Designing a nanobody against the RGS domain of human RGS16

This site on the RGS domain of human regulator of G-protein signaling 16 is rich in carboxylates, with some basic and hydrophobic side chains among them. A binder has to cover that surface while replacing the hydrogen bonds that its polar groups would otherwise make with water. All structures and outcomes here are computed, not measured, and reflect how a structure predictor rates each interface.

Target sequence: SFDLLLSSKNGVAAFHAFLKTEFSEENLEFWLACEEFKKIRSATKLASRAHQIFEEFICSEAPKEVNIDHETHELTRMNLQTATATCFDAAQGKTRTLMEKDSYPRFLKSPAYRDLA

Starting nanobody: QVQLVETGGGLVQPGGSLRLSCTASGFTFSKSRMNWVRQAPGKGLEWLSGIRSDGSSTYYADSVKGRFTISRDNAKNTLYLQMNSLQPDDTAVYFCAKGGSKPDSAALIRKYIRYWGQGTQVTVSS

Modelled complex:
Amino acid sequence: SFDLLLSSKNGVAAFHAFLKTEFSEENLEFWLACEEFKKIRSATKLASRAHQIFEEFICSEAPKEVNIDHETHELTRMNLQTATATCFDAAQGKTRTLMEKDSYPRFLKSPAYRDLA
Amino acid sequence: QVQLVETGGGLVQPGGSLRLSCTASGFTFSKSRMNWVRQAPGKGLEWLSGIRSDGSSTYYADSVKGRFTISRDNAKNTLYLQMNSLQPDDTAVYFCAKGGSKPDSAALIRKYIRYWGQGTQVTVSS
Repeated sequence: SFDLLLSSKNGVAAFHAFLKTEFSEENLEFWLACEEFKKIRSATKLASRAHQIFEEFICSEAPKEVNIDHETHELTRMNLQTATATCFDAAQGKTRTLMEKDSYPRFLKSPAYRDLA
Repeated sequence: QVQLVETGGGLVQPGGSLRLSCTASGFTFSKSRMNWVRQAPGKGLEWLSGIRSDGSSTYYADSVKGRFTISRDNAKNTLYLQMNSLQPDDTAVYFCAKGGSKPDSAALIRKYIRYWGQGTQVTVSS
């Protein structure tokens, strides 16, 4: 399942390599960054990291802009006003769903998946 | 306000070549991924090619690989698509698109690619 893939270090590495061949690895990188973001305990570090993630993946000039709709963009921008551990949850969920419904089926048919198995 | 303006379309005979340009404004072009997308008559959107901000990493759909070349000039805020060996099936409106990862279907392209030009018509007449 997709959940099992994301919980495996080797699975994530194979999926990341596959997404690179499809010009879409930014969605997985964002998802992973959000997972590590949730582990931050310091309010100061959490606020700083939230800004970094937004600038890298979300804002209109992001070098690694992920696929999320306008409403989720705006919700995430508003959440940064008082950044909490959950400020990216909506965006993270949207990118996970996109990968599960779009990229993951193709990955299962790819040489990268066969080599993993 | 992101603006993308495509030029360079037109009528060409089969086997011919065209070079499309897309002039960008309203954002930091040199930090943005850029894409070319087309829509043939009566068909859905097809994602053709993408290029990362520094020009070093590119992607091509199988339908155009080897015939089309994406490039960018960050000093001029301009994205290019060199199209060679054009065939009637390449007839379409070609759009410049800003950002986003490659979505694989027309519905996902429409949903997640938020910034588009108005497009330029390419017609390959046999």

Numbering is sequential along each chain, with no antibody scheme. At the start, the nanobody's Arg33, Trp47, Arg52 and Tyr59 gather around target Phe23, while its CDR3 reaches target Glu65, Asn67, Leu98 and Arg106. Each round mutates the incumbent, meaning the best design so far.

1. K102F replaces a CDR3 lysine that only grazes target Glu22 and Phe23. Affinity is expected to stay about the same, and the starting design remains the incumbent. The new ring rests against both residues, but binder Trp47 loses contact with Phe23 and binder Arg52 loses its salt bridge to target Glu26, so gains and losses may cancel.

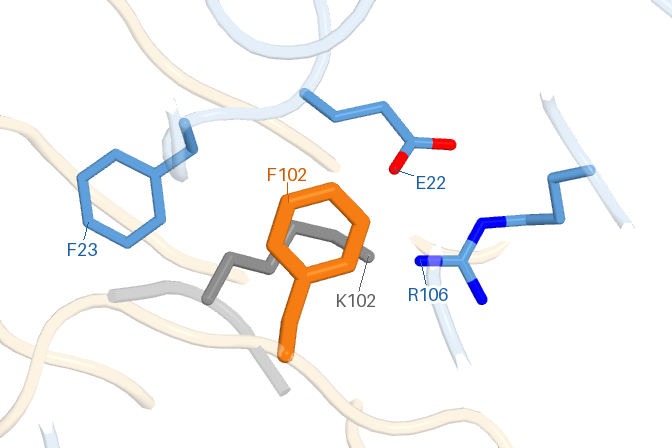
K102F beside target Glu22, Phe23 and Arg106, with the old side chain gray, the new one orange and target residues blue. Here and below, any dashes link polar atoms that lie close in one sampled model; a bond that most other predictions lack is treated as absent in the text.

2. K31R alters a CDR1 lysine that brushes target Glu61, Ala62 and Pro63. No real change in affinity is predicted, so the lysine stays. The arginine forms a salt bridge with Glu61, but binder Arg114 gives up its own with target Glu65, which may amount to trading one ion pair for another.

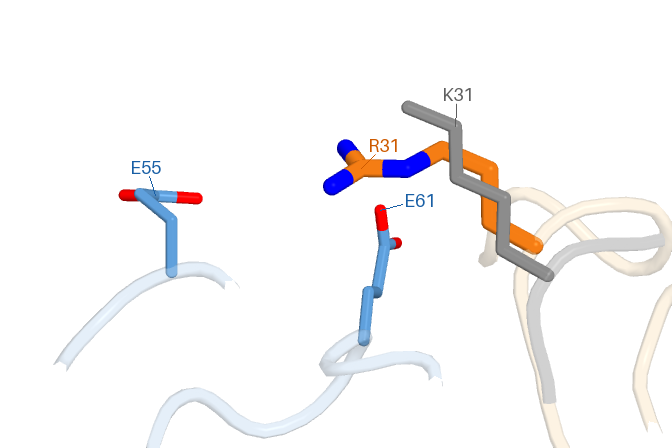
K31R with target Glu55 and Glu61.

3. S57Y+K98Q+G99H spans CDR2 and CDR3. Binder Ser57 and Gly99 lightly touch target Phe23 and Glu65, respectively, while binder Lys98 pairs with Glu65 and hydrogen-bonds to the backbone of target Ser60. The combination is expected to reduce affinity greatly and is dropped. The model finds no reliable placement for this variant, so its contacts cannot be read. Losing the salt bridge or crowding the interface with larger residues could be responsible, but no single mutation can be blamed.

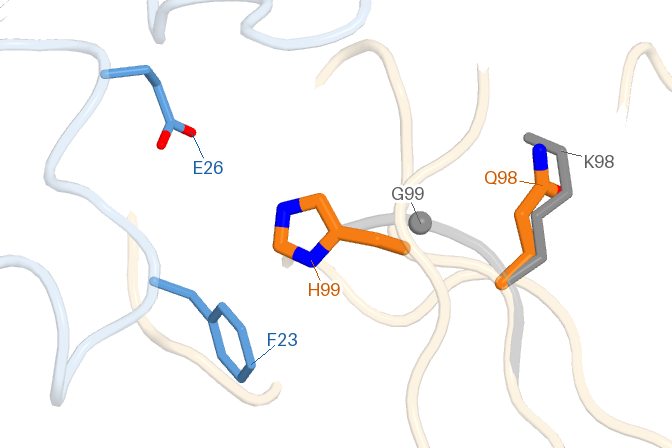
K98Q+G99H with target Phe23 and Glu26, the old binder superimposed on the new pose.

4. S101G+K102R+D104Y reworks the middle of CDR3. Binder Ser101 lies against target Ser24 and bonds through its backbone to target Asn67, and binder Lys102 skims target Glu22 and Phe23. Binder Asp104 forms a salt bridge with target Arg106 but sits near the like-charged target Asp102. This set is expected to enhance affinity and becomes the incumbent. Gly101 keeps the backbone bond, Arg102 packs against Phe23 and pairs with its backbone, and Tyr104 lies on Glu22 and Arg106. A more flexible loop may fit more closely, though the contributions are not separated.

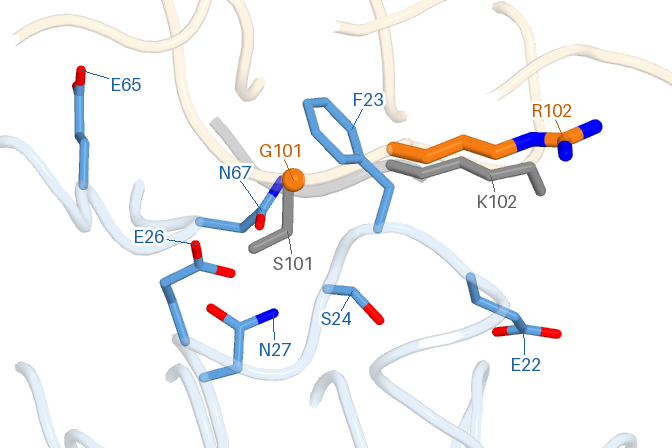
S101G+K102R among target Glu22, Phe23, Ser24, Glu26, Asn27, Glu65 and Asn67.

5. G101S+Y104R+A107S changes the glycine bonded to target Asn67, the tyrosine lying on target Glu22 and Arg106, and a CDR3 alanine with no lasting target contact. Predicted affinity falls, and the incumbent stands. Ser101 adds hydrogen bonds to target Asn27 and Asn67, and Arg104 pairs with Glu22 while approaching the positive Arg106. Binder Arg102 also loses its backbone bond to target Phe23. That loss or charge repulsion may outweigh the new bonds.

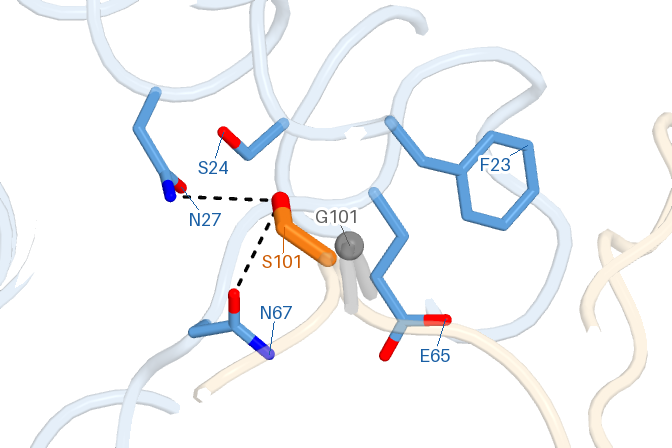
G101S with target Phe23, Ser24, Asn27, Glu65 and Asn67.

6. Y104R alone replaces the ring that covers target Glu22 and Arg106. It is expected to reduce affinity, so tyrosine is retained. The arginine again makes a salt bridge to Glu22, and it also contacts target Asp102, but it sits close to Arg106. Repulsion there is a plausible cost: even on an acidic surface, a new positive charge has to suit its immediate neighbors.

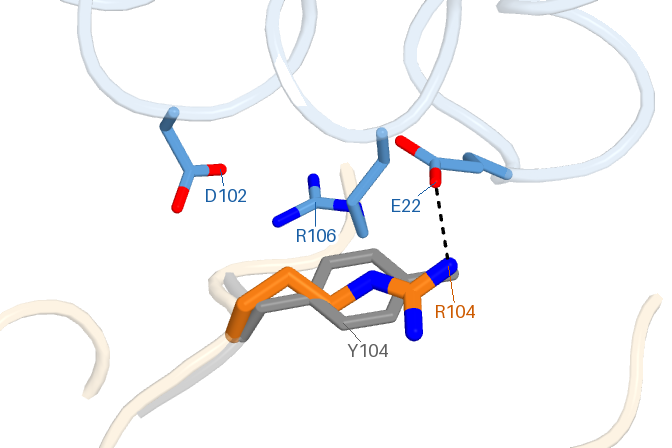
Y104R beside target Glu22, Asp102 and Arg106.

7. P103I exchanges a CDR3 proline that hardly reaches target Asn67. A large gain in affinity is expected, and this variant takes over as incumbent. Ile103 packs against target Asn67 and Leu98, and new backbone hydrogen bonds link binder Gly99 to Asn67 and binder Tyr104 to target Asp102. The branched hydrocarbon probably buries nonpolar surface on Leu98, and removing proline's ring constraint may also help the loop settle.

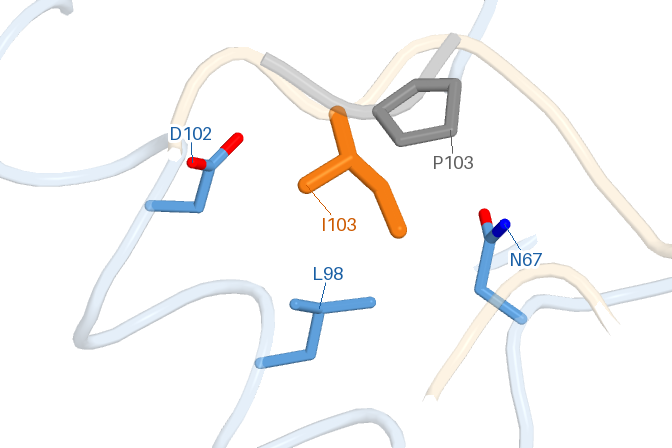
P103I with target Asn67, Leu98 and Asp102.

8. Y104D restores the original aspartate where tyrosine contacts target Glu22 and Arg106 and bonds through its backbone to target Asp102. Predicted affinity hardly moves, and Tyr104 stays. Aspartate keeps the backbone bond and regains the Arg106 salt bridge, perhaps offsetting its proximity to Asp102. The tie suggests that D104Y was not the main source of the gain in round 4, although the loop has changed since then.

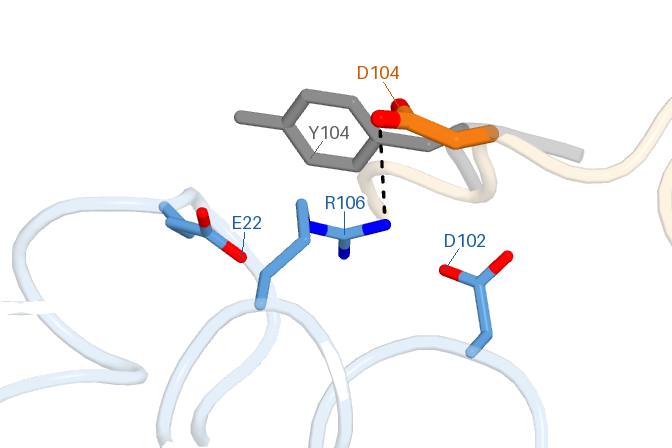
Y104D beside target Glu22, Asp102 and Arg106.

9. A106S adds a hydroxyl to a CDR3 residue with no persistent target contact. The mutation is expected to enhance affinity slightly and is carried forward. The serine does not engage the target either, although binder Tyr115 now rests on target Ser60. Any benefit is presumably indirect, perhaps through loop shape.

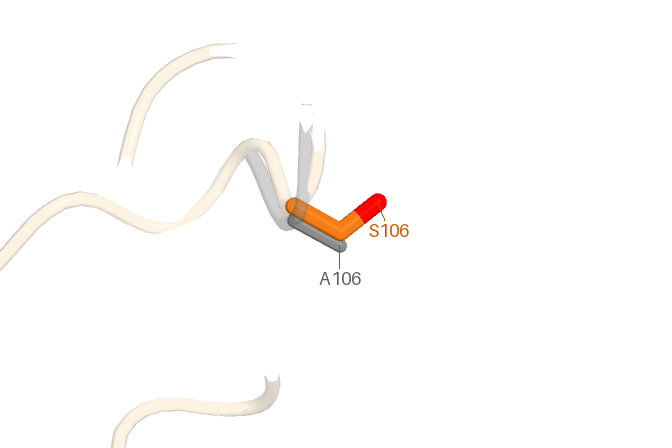
A106S, with no target residue near enough to draw.

10. S56T adds a methyl group to a CDR2 serine that has no regular partner on the target. Affinity is expected to be essentially unchanged, and the incumbent holds. Threonine also stays clear of the target, and the shifts elsewhere, including those of binder Arg114 around target His70 and His73, seem to balance out.

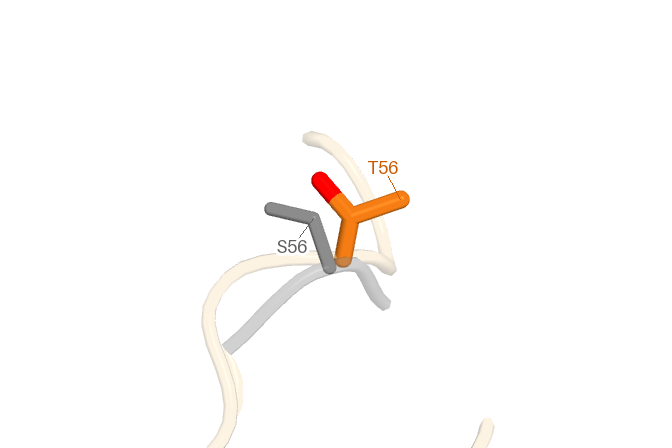
S56T, with no target residue within drawing range.

11. S57T makes the same substitution at the next CDR2 position, which at this stage also lacks a stable target contact. A slight rise in affinity is predicted, making this the incumbent. Thr57 gains no partner, and binder Arg114 loses its salt bridge to target Glu65. The contacts do not explain the improvement.

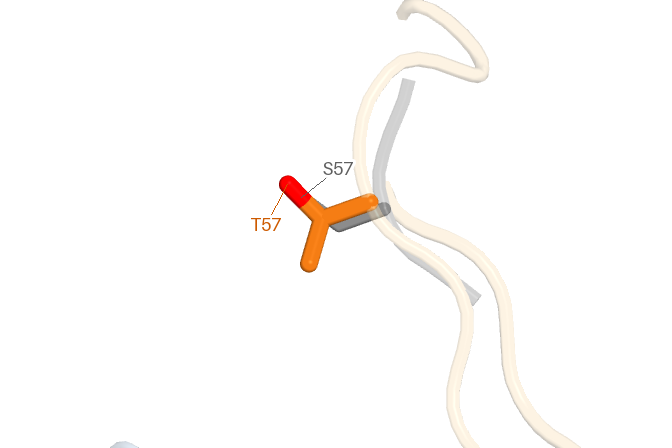
S57T, with no target residue close enough to show.

12. N35L swaps an amide for a hydrocarbon at a CDR1 position on the fringe of target Phe23. This is expected to reduce affinity, and Asn35 is kept. Leucine still only grazes the ring, while binder Arg33 loses its packing on target Glu26 and binder Gly99 its bond to target Asn67. The asparagine may help position the residues around it.

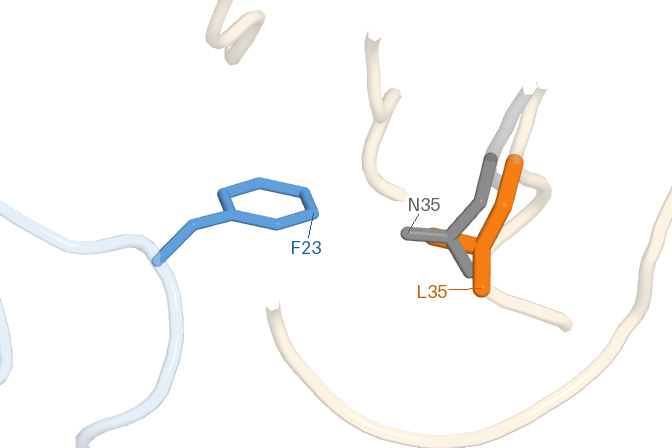
N35L next to target Phe23.

13. K111W replaces a CDR3 lysine that lies against target Asp69, near the like charge of target Lys94. Modelled affinity drops, so the lysine remains. Tryptophan makes only glancing contact with target Ile68 and Asp69. Whatever is gained by removing the repulsion apparently fails to repay the loss of a flexible, positive side chain beside the aspartate.

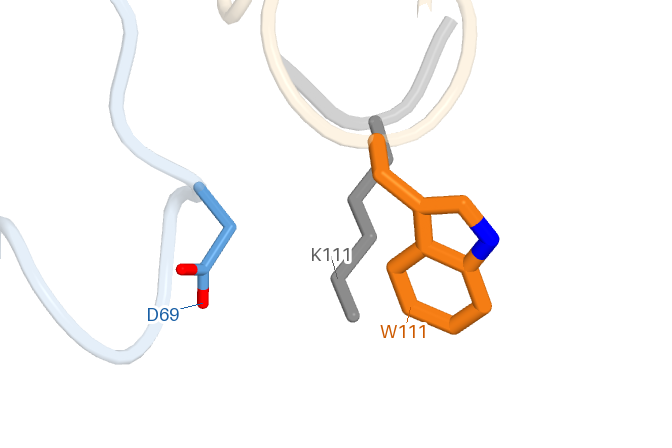
K111W next to target Asp69.

14. S105H changes a CDR3 serine whose backbone hydrogen-bonds to target Asp102. The prediction is for about equal affinity, and the mutation is not adopted. Histidine makes the same bond and adds no contact of its own. Because the interaction runs through the main chain, side-chain identity may matter little here.

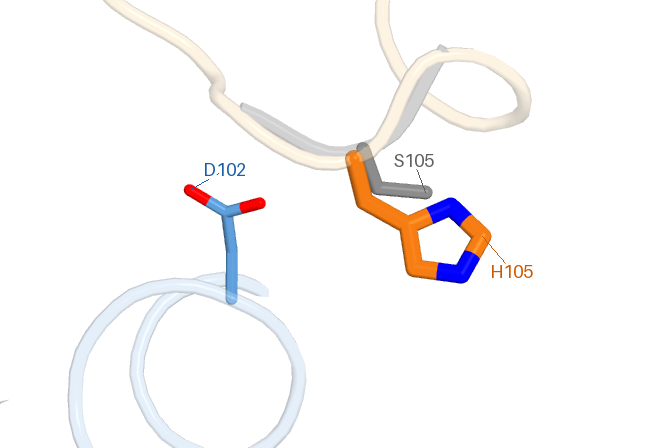
S105H next to target Asp102.

15. R114N shortens a CDR3 arginine that packs against target Asp69 and His73, hydrogen-bonds to target His70 and His73, and pairs with target Glu74. The change is expected to reduce affinity and is set aside. Asparagine bonds to the backbone of target Ile68 and His70 but no longer engages His73 or Glu74. This patch seems to favor arginine's reach and charge.

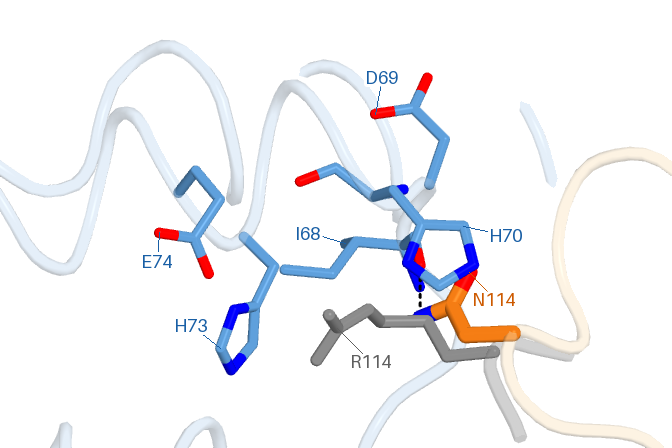
R114N among target Ile68, Asp69, His70, His73 and Glu74.

16. I103T puts a smaller, polar residue in place of the isoleucine seated on target Asn67 and Leu98. Predicted affinity falls steeply, and Ile103 stays. Threonine scarcely reaches either residue, and binder Thr28 loses its hydrogen bonds to target Glu61. Threonine is also beta-branched and lacks proline's ring, so the gain in round 7 probably depends on hydrophobic bulk more than on simply removing proline.

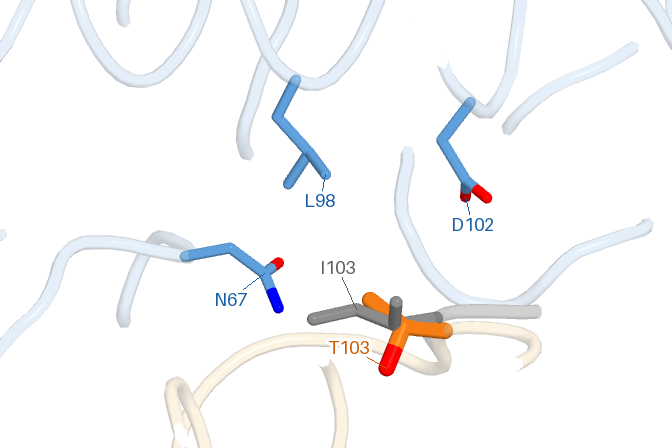
I103T with target Asn67, Leu98 and Asp102.

17. I109L moves the branch point of a CDR3 side chain that makes no sustained target contact. Lower affinity is expected, so the incumbent is unchanged. Leucine finds no target partner either, while binder Thr28 and Tyr59 lose hydrogen bonds to target Glu61 and Lys20, respectively. Altered packing within the nanobody is possible, but direct contacts offer no explanation.

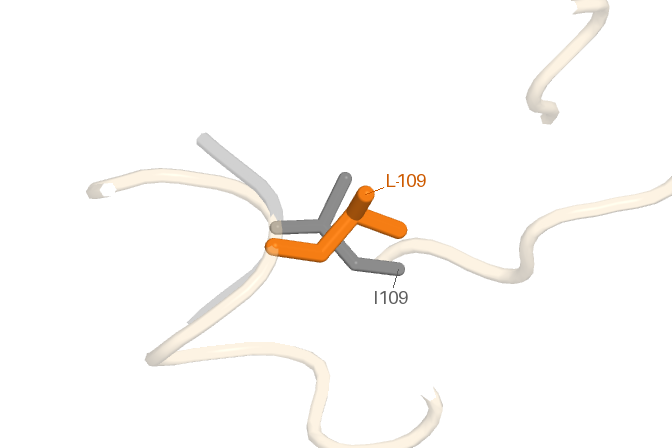
I109L, with no target residue near enough to appear.

The best design overall is the incumbent from round 11, carrying S57T+S101G+K102R+P103I+D104Y+A106S. Its interface is confidently modelled, and its predicted affinity is far above that of the start.

Final nanobody: QVQLVETGGGLVQPGGSLRLSCTASGFTFSKSRMNWVRQAPGKGLEWLSGIRSDGSTTYYADSVKGRFTISRDNAKNTLYLQMNSLQPDDTAVYFCAKGGGRIYSSALIRKYIRYWGQGTQVTVSS

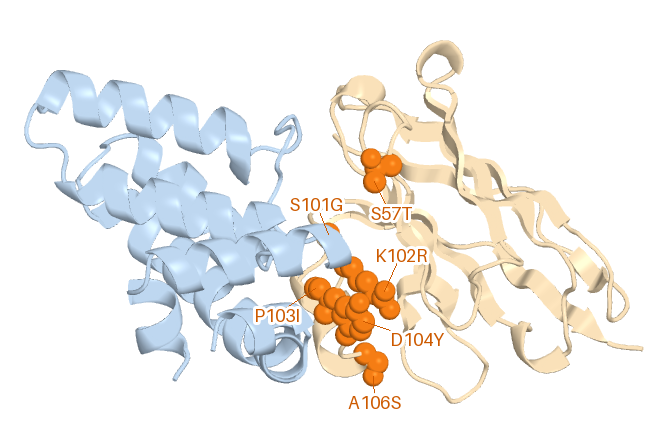
The whole final complex, with the target pale blue, the binder pale orange and side chains that differ from the start as orange spheres.

The predictions favor a binder that lays its CDR3 backbone along target Phe23, Asn67 and Asp102 and covers target Leu98 with nonpolar side chains. The clearest preference is for a sizeable hydrophobic residue at binder position 103, where isoleucine joins binder Leu108 and Tyr112 on that leucine. Binder Gly101 and Arg102 belong to the favored loop, though neither is tested alone. Binder position 104 accepts tyrosine or aspartate, and 105 accepts serine or histidine.

Around this center, the predictions favor long, positive side chains facing carboxylates: binder Lys111 at target Asp69 and binder Arg114 at target Glu74. Binder Arg33 and Arg52 likewise pair with target Glu26, binder Lys98 pairs with target Glu65, and the aromatic binder residues Trp47 and Tyr59 flank target Phe23, although no single mutation tests these roles.

The binder changes to avoid, by the same predictions, are arginine at 104 beside target Arg106, threonine or proline at 103, tryptophan at 111, asparagine at 114, and the combination S57Y+K98Q+G99H. Leucine is also disfavored in place of binder Asn35 or Ile109, which may support the interface while making little or no contact with the target.